# Side chains at an antibody interface with thioredoxin

A glutamate stood out among the mostly nonpolar residues of this site on thioredoxin, a small redox protein, here from Eubacteriales. The binder was an antibody Fv, numbered sequentially along each chain rather than by an antibody scheme. All structures and binding effects described here were computed, not measured.

Target sequence: MKISVTAKNYPQEVLHSEISVLVEFFAAWCAKCAMMESVVDELSEGYDGKVKICQIDIDKNKALAAEFGVGIVPTFVLFKKGKPVSAAGGILSRKVLEDMIKE

Starting design: VH: EVQLVESGGGLVQPGGSLRLSCAASGFTFGNFTMNWVRQAPGKGLEWVGQIRSIYPGSTTHYAESVKGRFTISRDDSKNSLYLQMNSLKTEDTAVYYCARHQGIFGPLDYWGQGTTVTVSS VL: DIVMTQTPLSLSVTPGQPASISCKSSQSLLNLFGKTSLNWVLQKPGQSPQRLIYEVSNRASGVPDRFSGSGSGTDFTLKISRVEAEDVGVYYCMQSLSLITFGQGTKLEIK

Predicted structure:
């Protein structure tokens, strides 16, 4: 299940999560983000309860995106215990995203 | 336009306490990690500590030389950054700057004018 | 802690001549997003520090193009192609990968 994250729910969904969180930073205008949608949906179903899948709109959350240095969309960041531990940007295969999750 | 103005410096005896303030304007203060940096007379820049933005939970981090004696806090409703300095030593004598962080991996992009702390018997 | 080491600590340059300052870090400064968190700060006489260069080679707004940064891994260089009188001050490299550490500073003077 994908979770939309803003400044309001970031502490609960990312900072204090008991499981790993894969965050997609995206924008509504981003064609590459739209191309990734089916892969992200598949991961959210396949890893339900194992990895939390979150999405952050960079235009609605500019300060949060900037704090972590997110410069392109889509950018995927794996968080463990509120810390960013791995990141990759652009169009990524399911295998690349699964490899990020398993680290 | 971004402005940072430090205040609260002065003369204090060893073992004393002092509280510095940094008044911020021209930007949404709560969105930025803020730092304290000091410079002893005739010496280089030394990072003192930081307080993260409200988004990752406003955690604080300190240089080993000040840990346990200095406390950084912020009041985002007043656009203010604070440095509480306790158990002051002569080695704490310096100009203290506040500086805005352009994201935690980025530069310190704006600096205040500094406020002078002198710790002397 | 990441240690930043600058050389030389002092430089005296004839106006119009080039200057070069070296900065070495005790470990790689490459962050998770593929950018290198190495910055340069200038403090002119009697002034507060000001940003100069970020991410190794990007000039901050208002910085003349005679300033350039380069480097990779742990070895970084700031160059001034032709030193002018207004360039006098102390130059610091600064890492921002893991909190913040400054180099010792390099004092640039005009002969």
């Amino acid at each position: 299940m994908k979770i939309s994250v803003t400044a309001k729910n970031y502490p609960q969904e990312v900072l204090h999560s008991e499981i790993s969180v894969l965050v997609e930073f995206f924008a509504a205008w981003c064609a590459k983000c739209a191309m990734m949608e089916s892969v992200v949906d598949e991961l959210s179903e396949g890893y339900d309860g194992k990895v939390k899948i979150c999405q952050i709109d960079i235009d609605k959350n500019k300060a949060l995106a900037a704090e972590f240095g997110v410069g392109i969309v889509p950018t995927f960041v794996l968080f463990k215990k509120g810390k960013p531990v791995s990141a990759a940007g652009g169009i990524l295969s399911r295998k690349v995203l699964e490899d990020m999750i398993k680290e | 336009e971004v402005q940072l103005v430090e205040s609260g410096g002065g003369l204090v005896q060893p073992g004393g306490s002092l509280r510095l303030s940094c008044a911020a304007s021209g930007f949404t203060f709560g969105n930025f990690t803020m730092n304290w940096v000091r410079q002893a007379p005739g010496k280089g820049l030394e990072w003192v500590g930081q307080i993260r933005s409200i988004y990752p939970g406003s955690t604080t981090h300190y240089a080993e030389s000040v840990k346990g004696r200095f406390t950084i806090s912020r009041d985002d409703s007043k656009n203010s950054l604070y440095l509480q300095m306790n158990s002051l030593k002569t080695e704490d004598t310096a100009v203290y700057y506040c500086a805005r962080h352009q994201g935690i991996f980025g530069p310190l992009d704006y600096w205040g004018q500094g406020t002078t702390v002198t710790v002397s018997s | 802690d990441i240690v930043m080491t600058q050389t030389p600590l002092s430089l005296s340059v004839t106006p119009g001549q080039p200057a070069s300052i070296s900065c070495k870090s005790s470990q790689s400064l490459l962050n998770l997003f593929g950018k290198t968190s190495l910055n340069w700060v200038l403090q002119k006489p009697g002034q507060s520090p000001q940003r100069l260069i970020y991410e190794v080679s990007n000039r901050a707004s208002g910085v003349p193009d005679r300033f350039s940064g380069s480097g990779s891994g742990t070895d970084f260089t700031l160059k001034i192609s032709r030193v002018e009188a207004e360039d006098v001050g102390v130059y610091y490299c600064m890492q921002s990968l893991s909190l913040i550490t400054f180099g010792q500073g390099t004092k640039l003077e005009i002969k």

The target's glutamate, Glu67, initially formed hydrogen bonds with heavy-chain Thr33 and, backbone to backbone, with heavy-chain Ile104. Heavy-chain Asn31 and Tyr55 lay against nearby helical surface, while light-chain Leu32 and Phe33 covered a patch formed mainly by strands. Each trial was compared with the baseline, meaning the best design up to that point.

## 1. Heavy-chain Ile104 and light-chain Ser37

Changing heavy-chain isoleucine 104 to phenylalanine and light-chain serine 37 to asparagine was predicted to make the antibody bind less strongly. Ile104 had both hydrogen-bonded to and rested against target Glu67, whereas Ser37 had no consistent contact. The variant could not be placed reliably, and neither substitution could be blamed alone.

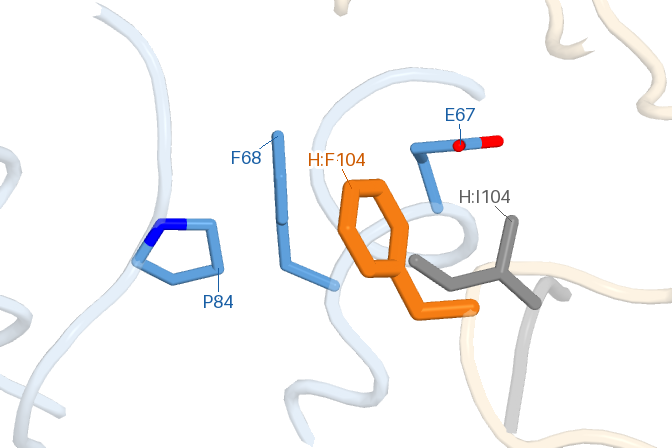
Heavy-chain isoleucine 104 (gray) to phenylalanine (orange) is shown with target Glu67, Phe68 and Pro84 (blue). Throughout, dashed lines are the polar contacts of just the one model drawn; the description keeps to bonds found in a majority of the models.

## 2. Heavy-chain Gly103

With heavy-chain glycine 103 to tyrosine, the design ranked below the baseline in predicted binding. Gly103, in CDR-H3, had only grazed target Ala66 and Glu67. A large ring may have crowded that spot or altered the loop, although no dependable structure showed this.

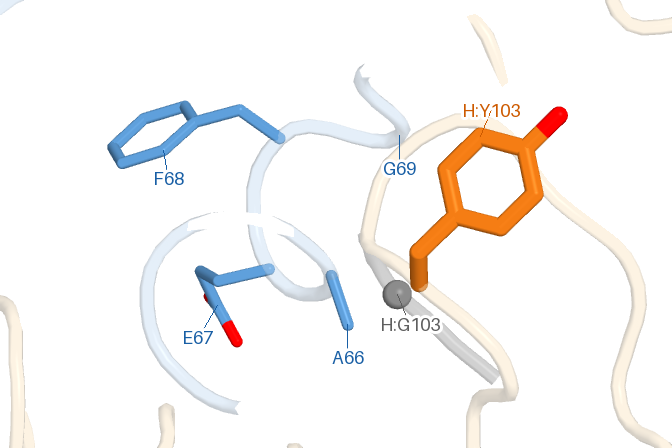
Heavy-chain glycine 103 to tyrosine is shown beside target Ala66 through Gly69.

## 3. Heavy-chain Ile104 and light-chain Phe33

For the variant combining heavy-chain isoleucine 104 to leucine and light-chain phenylalanine 33 to histidine, computed affinity decreased. Phe33, in CDR-L1, had covered target Phe68, Thr75, Val77 and Ala87. Polar histidine plausibly suited this patch less well, but the new arrangement was uncertain, and leucine also changed the shape beside target Glu67.

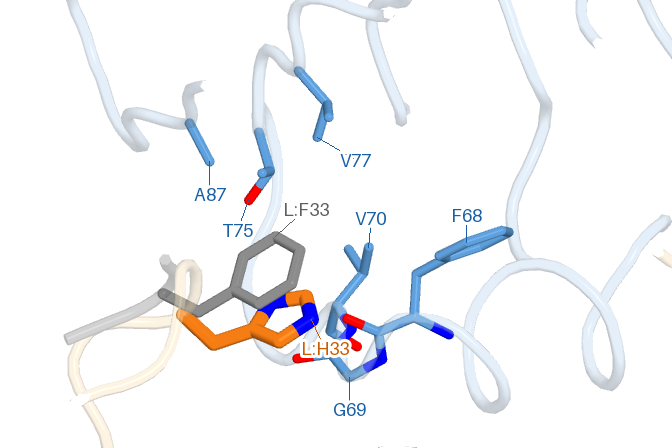
Light-chain phenylalanine 33 to histidine is overlaid on the earlier pose, near target Phe68, Thr75, Val77 and Ala87.

## 4. Heavy-chain Asn31

With heavy-chain asparagine 31 to leucine applied, modelled binding was reduced. Asn31, in CDR-H1, had leaned on target Ala63. Leucine might seem a natural partner for alanine, but its placement was unresolved, so the contacts offered no explanation.

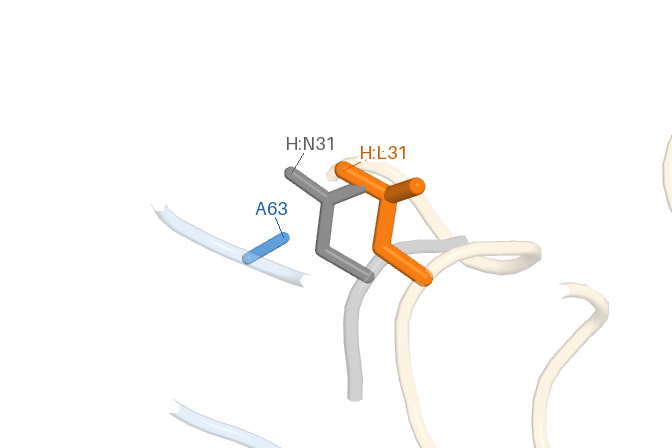
Heavy-chain asparagine 31 to leucine is shown beside target Ala63.

## 5. Heavy-chain Pro56 and Ile104

For heavy-chain proline 56 to phenylalanine with heavy-chain isoleucine 104 to asparagine, binding was expected to fall. Pro56, in CDR-H2, had skimmed target Tyr10, Leu15 and Glu67. The pair added bulk there and put a polar amide in place of the hydrocarbon against target Glu67. Either could have mattered, and the new contacts remained unknown.

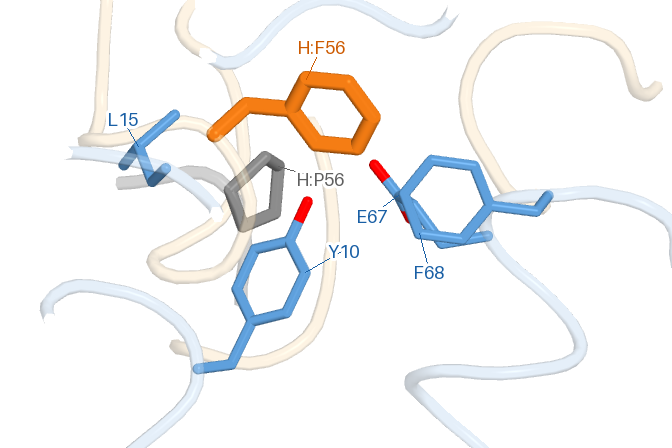
Heavy-chain proline 56 to phenylalanine is shown with target Tyr10, Leu15, Glu67 and Phe68.

## 6. Heavy-chain Thr33 and Ile104

The prediction for heavy-chain threonine 33 to histidine with heavy-chain isoleucine 104 to histidine was weakened binding. Both original residues had hydrogen-bonded to target Glu67, so the rings may have disturbed its surroundings. No trustworthy pose emerged, and the starting design remained the baseline.

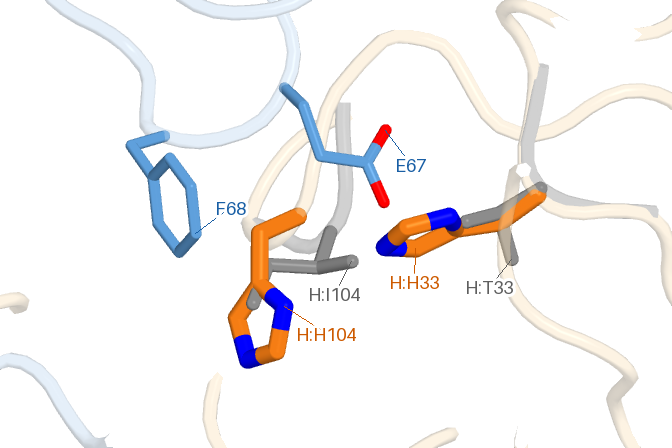
Heavy-chain threonine 33 and isoleucine 104, each changed to histidine, are overlaid on the earlier pose near target Glu67 and Phe68.

## 7. Heavy-chain Pro56

Changing heavy-chain proline 56 to valine was predicted to make the antibody bind more strongly. Where proline had made only glancing contact, valine settled against target Tyr10, Glu67 and Phe68. Heavy-chain Thr33 and Ser53 also gained backbone hydrogen bonds to that glutamate, and Ser53 packed against it. Removing proline's constraint may have let CDR-H2 sit closer. This variant became the baseline.

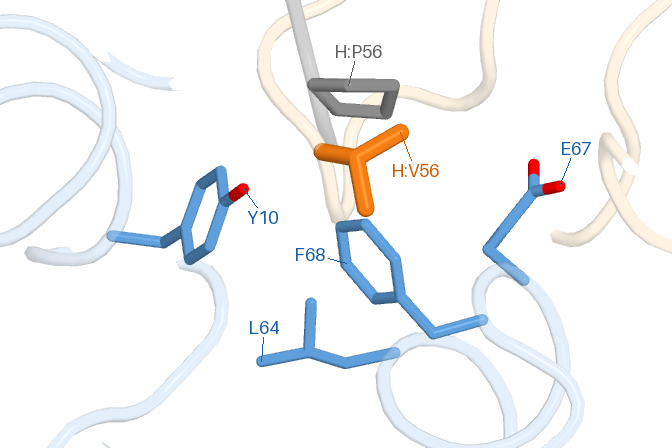
Heavy-chain proline 56 to valine is shown with target Tyr10, Leu64, Glu67 and Phe68.

## 8. Light-chain Leu32

With light-chain leucine 32 to isoleucine, the design ranked above the baseline in predicted binding. Isoleucine kept leucine's contacts with target Pro84, Val85 and Ser86 and also reached Ala87. Elsewhere, heavy-chain Val56 met target Leu64, while light-chain Phe33 lost target Thr75. Branching nearer the backbone apparently fitted this strand better, and the substitution was carried forward.

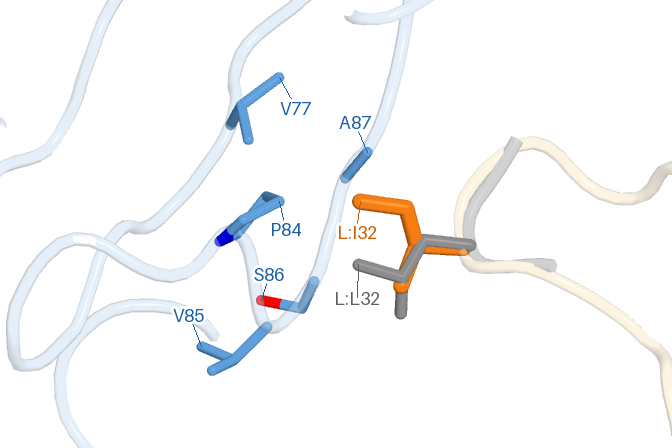
Light-chain leucine 32 to isoleucine is shown with target Val77 and Pro84 through Ala87.

## 9. Heavy-chain Val56 and His101

For the variant combining heavy-chain valine 56 to arginine and heavy-chain histidine 101 to glutamine, computed affinity increased greatly. Arg56 lay against target Glu67, giving up valine's contacts with Tyr10, Leu64 and Phe68. Position 101, in CDR-H3, made no persistent contact before or after.

Heavy-chain Tyr55 gained packing with target Tyr10 and Glu67, as did heavy-chain Ile104 with target Pro84. Meanwhile, heavy-chain Thr33 lost a hydrogen bond to target Glu67, and heavy-chain Thr59 left target Leu15. A positive charge beside the glutamate was a plausible benefit, but Gln101 might have acted through loop shape, so neither earned sole credit. Both entered the baseline.

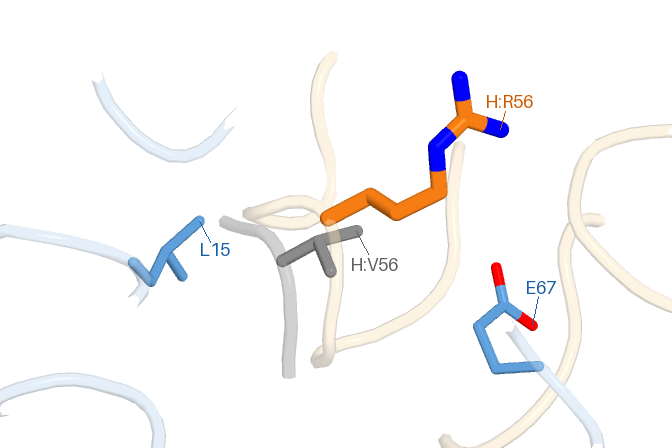
Heavy-chain valine 56 to arginine is shown near target Leu15 and Glu67, with the old binder laid onto the new pose.

## 10. Light-chain Asn58

With light-chain asparagine 58 to threonine applied, modelled binding was roughly maintained. Neither residue at this CDR-L2 position engaged the target consistently, which probably explained the indifference. The baseline kept asparagine.

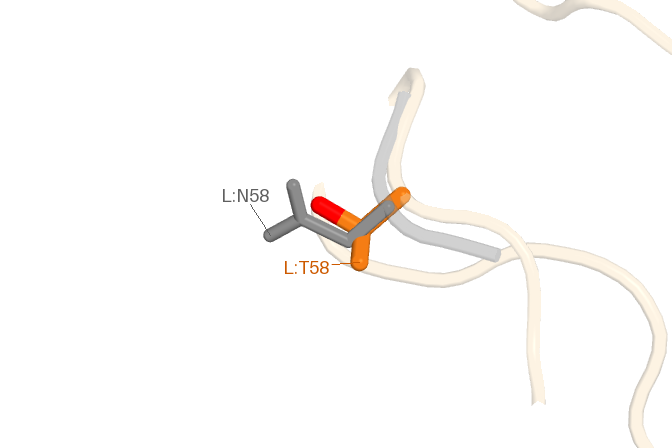
Light-chain asparagine 58 to threonine is shown with no target residue close enough to draw.

## 11. Heavy-chain Tyr55 and light-chain Phe33

For heavy-chain tyrosine 55 to glycine with light-chain phenylalanine 33 to leucine, binding was expected to fall sharply. Tyr55 had spanned target Ala7, Tyr10, Ala63, Leu64, Glu67 and Phe68, while Phe33 bridged target Phe68 and the strands. Removing both rings presumably sacrificed much buried surface, although the complex was poorly defined and their effects were inseparable.

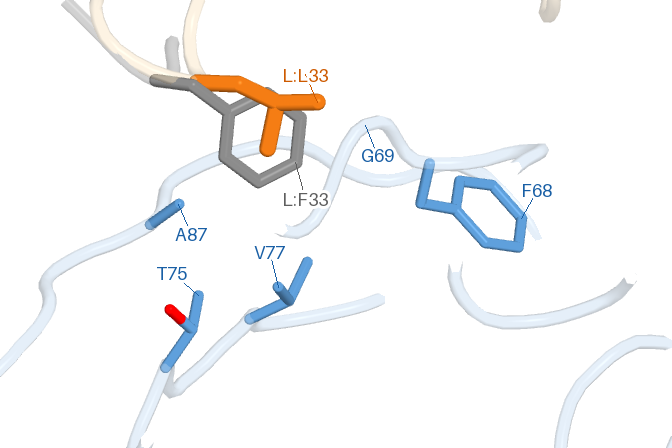
Light-chain phenylalanine 33 to leucine is overlaid on the earlier pose, near target Phe68, Thr75, Val77 and Ala87.

## 12. Light-chain Ile32

The prediction for light-chain isoleucine 32 to tyrosine was greatly weakened binding. Isoleucine had followed the target from Pro84 to Ala87, whereas the variant's position was uncertain. A surface that accommodated leucine and favored isoleucine may have lacked room for a long, rigid phenol.

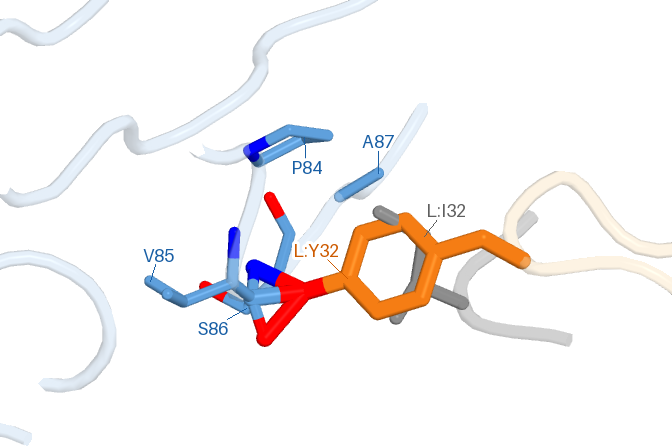
Light-chain isoleucine 32 to tyrosine is shown along target Pro84 through Ala87.

## 13. Heavy-chain Ile104

Changing heavy-chain isoleucine 104 to tyrosine was predicted to make the antibody bind less strongly. Tyrosine preserved the backbone hydrogen bond with target Glu67 and the packing against Phe68 and Pro84. However, heavy-chain Ser53 lost its hydrogen bond to target Glu67, and light-chain Ile32 left target Ala87. Accommodating the ring may have shifted other loops.

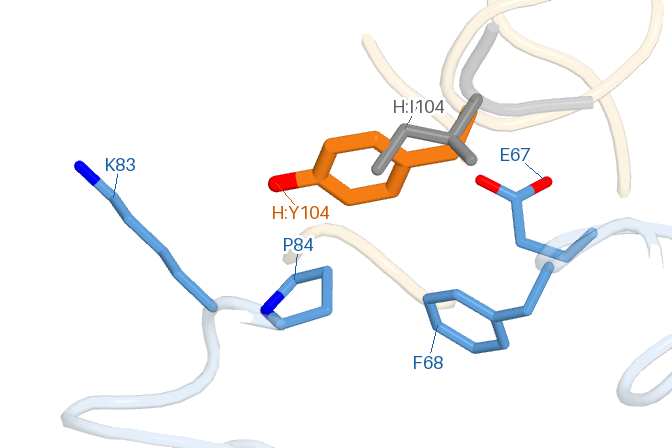
Heavy-chain isoleucine 104 to tyrosine is shown with target Glu67, Phe68, Lys83 and Pro84.

## 14. Heavy-chain Ile104

With heavy-chain isoleucine 104 to phenylalanine alone, the design ranked far below the baseline in predicted binding. The backbone bond to target Glu67 survived, but packing against Phe68 and Pro84 disappeared. Tyrosine had retained that packing and cost less, suggesting that fit mattered more than hydrophobicity alone.

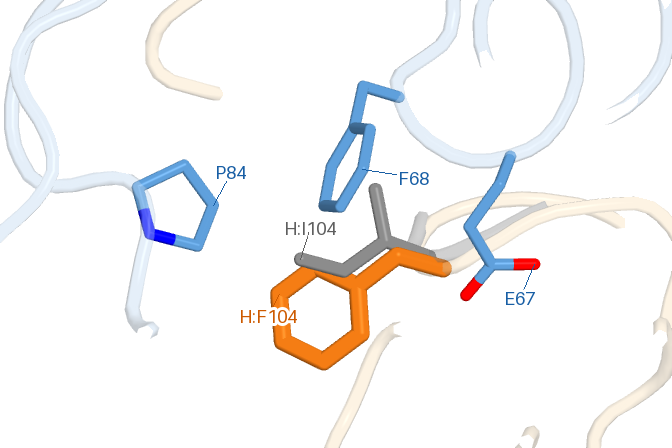
Heavy-chain isoleucine 104 to phenylalanine is shown with target Glu67, Phe68 and Pro84.

## 15. Heavy-chain Thr33 and Tyr55

For the variant combining heavy-chain threonine 33 to tryptophan and heavy-chain tyrosine 55 to phenylalanine, computed affinity was about the same. Thr33 by then only brushed target Glu67, whereas tryptophan packed against it and formed a hydrogen bond. Heavy-chain Arg56 also gained a hydrogen bond to the backbone of target Gly82. Phe55 kept target Tyr10, Ala63, Leu64 and Glu67 but lost Ala7 and Phe68. Gains and losses may have cancelled, and neither substitution was kept.

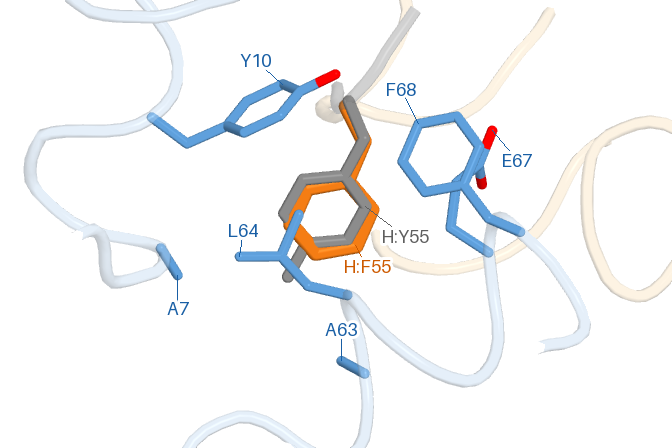
Heavy-chain tyrosine 55 to phenylalanine is shown with target Ala7, Tyr10, Ala63, Leu64, Glu67 and Phe68.

## 16. Heavy-chain Ile104

With heavy-chain isoleucine 104 to histidine applied, modelled binding was greatly reduced. Histidine retained the backbone bond to target Glu67 and the contact with Pro84, but lost Phe68, as phenylalanine had. A flat, polar ring was apparently a poor replacement for a compact, branched hydrocarbon.

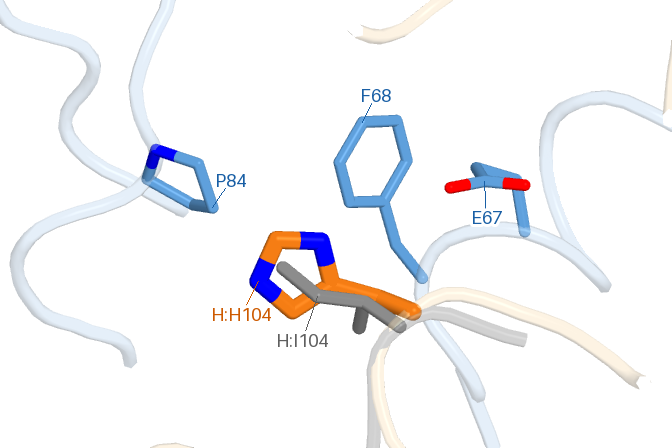
Heavy-chain isoleucine 104 to histidine is shown with target Glu67, Phe68 and Pro84.

## 17. Heavy-chain Gly103 and light-chain Phe33

For heavy-chain glycine 103 to alanine with light-chain phenylalanine 33 to glutamate, binding was expected to fall steeply. Burying a charge where Phe33 had met target Phe68, Thr75, Val77 and Ala87 would probably have been costly. Alanine also added a methyl group near target Ala66 and Glu67. The variant had no reliable pose, and neither effect was isolated.

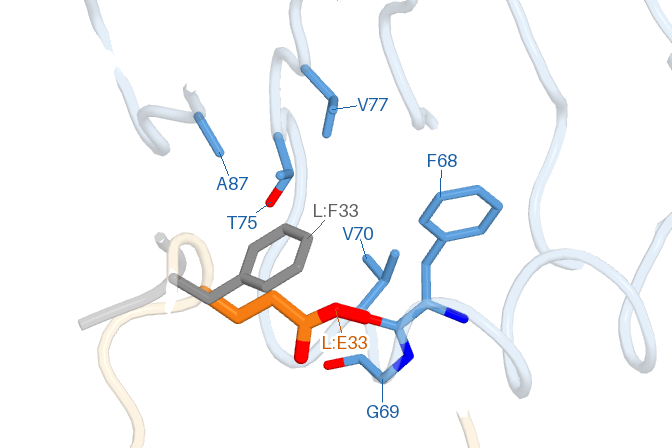
Light-chain phenylalanine 33 to glutamate is shown near target Phe68, Thr75, Val77 and Ala87.

## What the predictions favored

The best design came from trial 9, with far stronger predicted binding than the start. Its net substitutions were heavy-chain proline 56 to arginine, heavy-chain histidine 101 to glutamine and light-chain leucine 32 to isoleucine.

Final design: VH: EVQLVESGGGLVQPGGSLRLSCAASGFTFGNFTMNWVRQAPGKGLEWVGQIRSIYRGSTTHYAESVKGRFTISRDDSKNSLYLQMNSLKTEDTAVYYCARQQGIFGPLDYWGQGTTVTVSS VL: DIVMTQTPLSLSVTPGQPASISCKSSQSLLNIFGKTSLNWVLQKPGQSPQRLIYEVSNRASGVPDRFSGSGSGTDFTLKISRVEAEDVGVYYCMQSLSLITFGQGTKLEIK

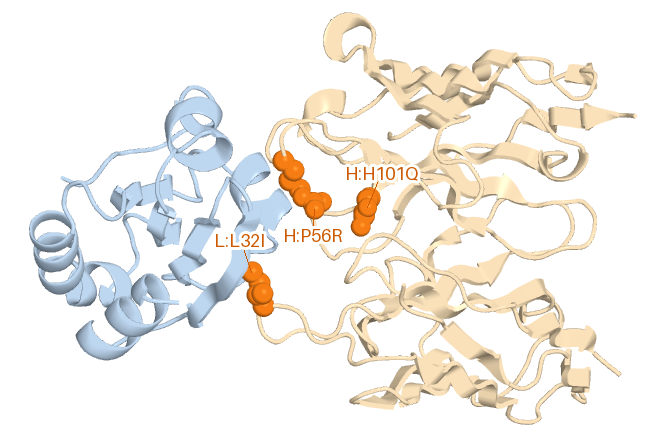
The final complex is shown with the target pale blue, the binder pale orange and side chains that differ from the start as orange spheres.

The predictions favored surrounding target Glu67 with heavy-chain partners: a hydrogen bond from Ser53, a backbone bond from Ile104 and contact from positively charged Arg56, which was introduced only together with Gln101. An aromatic ring at heavy-chain 55 covered the adjoining helical surface, and heavy-chain Asn31 rested on target Ala63.

On the nonpolar surface, shape appeared to matter. Isoleucine was preferred at heavy-chain 104, against target Phe68 and Pro84, and at light-chain 32, along target Pro84 to Ala87. Light-chain Phe33 covered the patch around target Val77, and every replacement fared worse, although each came with another substitution.

The predictions argued against rings at heavy-chain 104, tyrosine at heavy-chain 103 or light-chain 32, leucine at heavy-chain 31, and removing the rings at heavy-chain 55 and light-chain 33 together.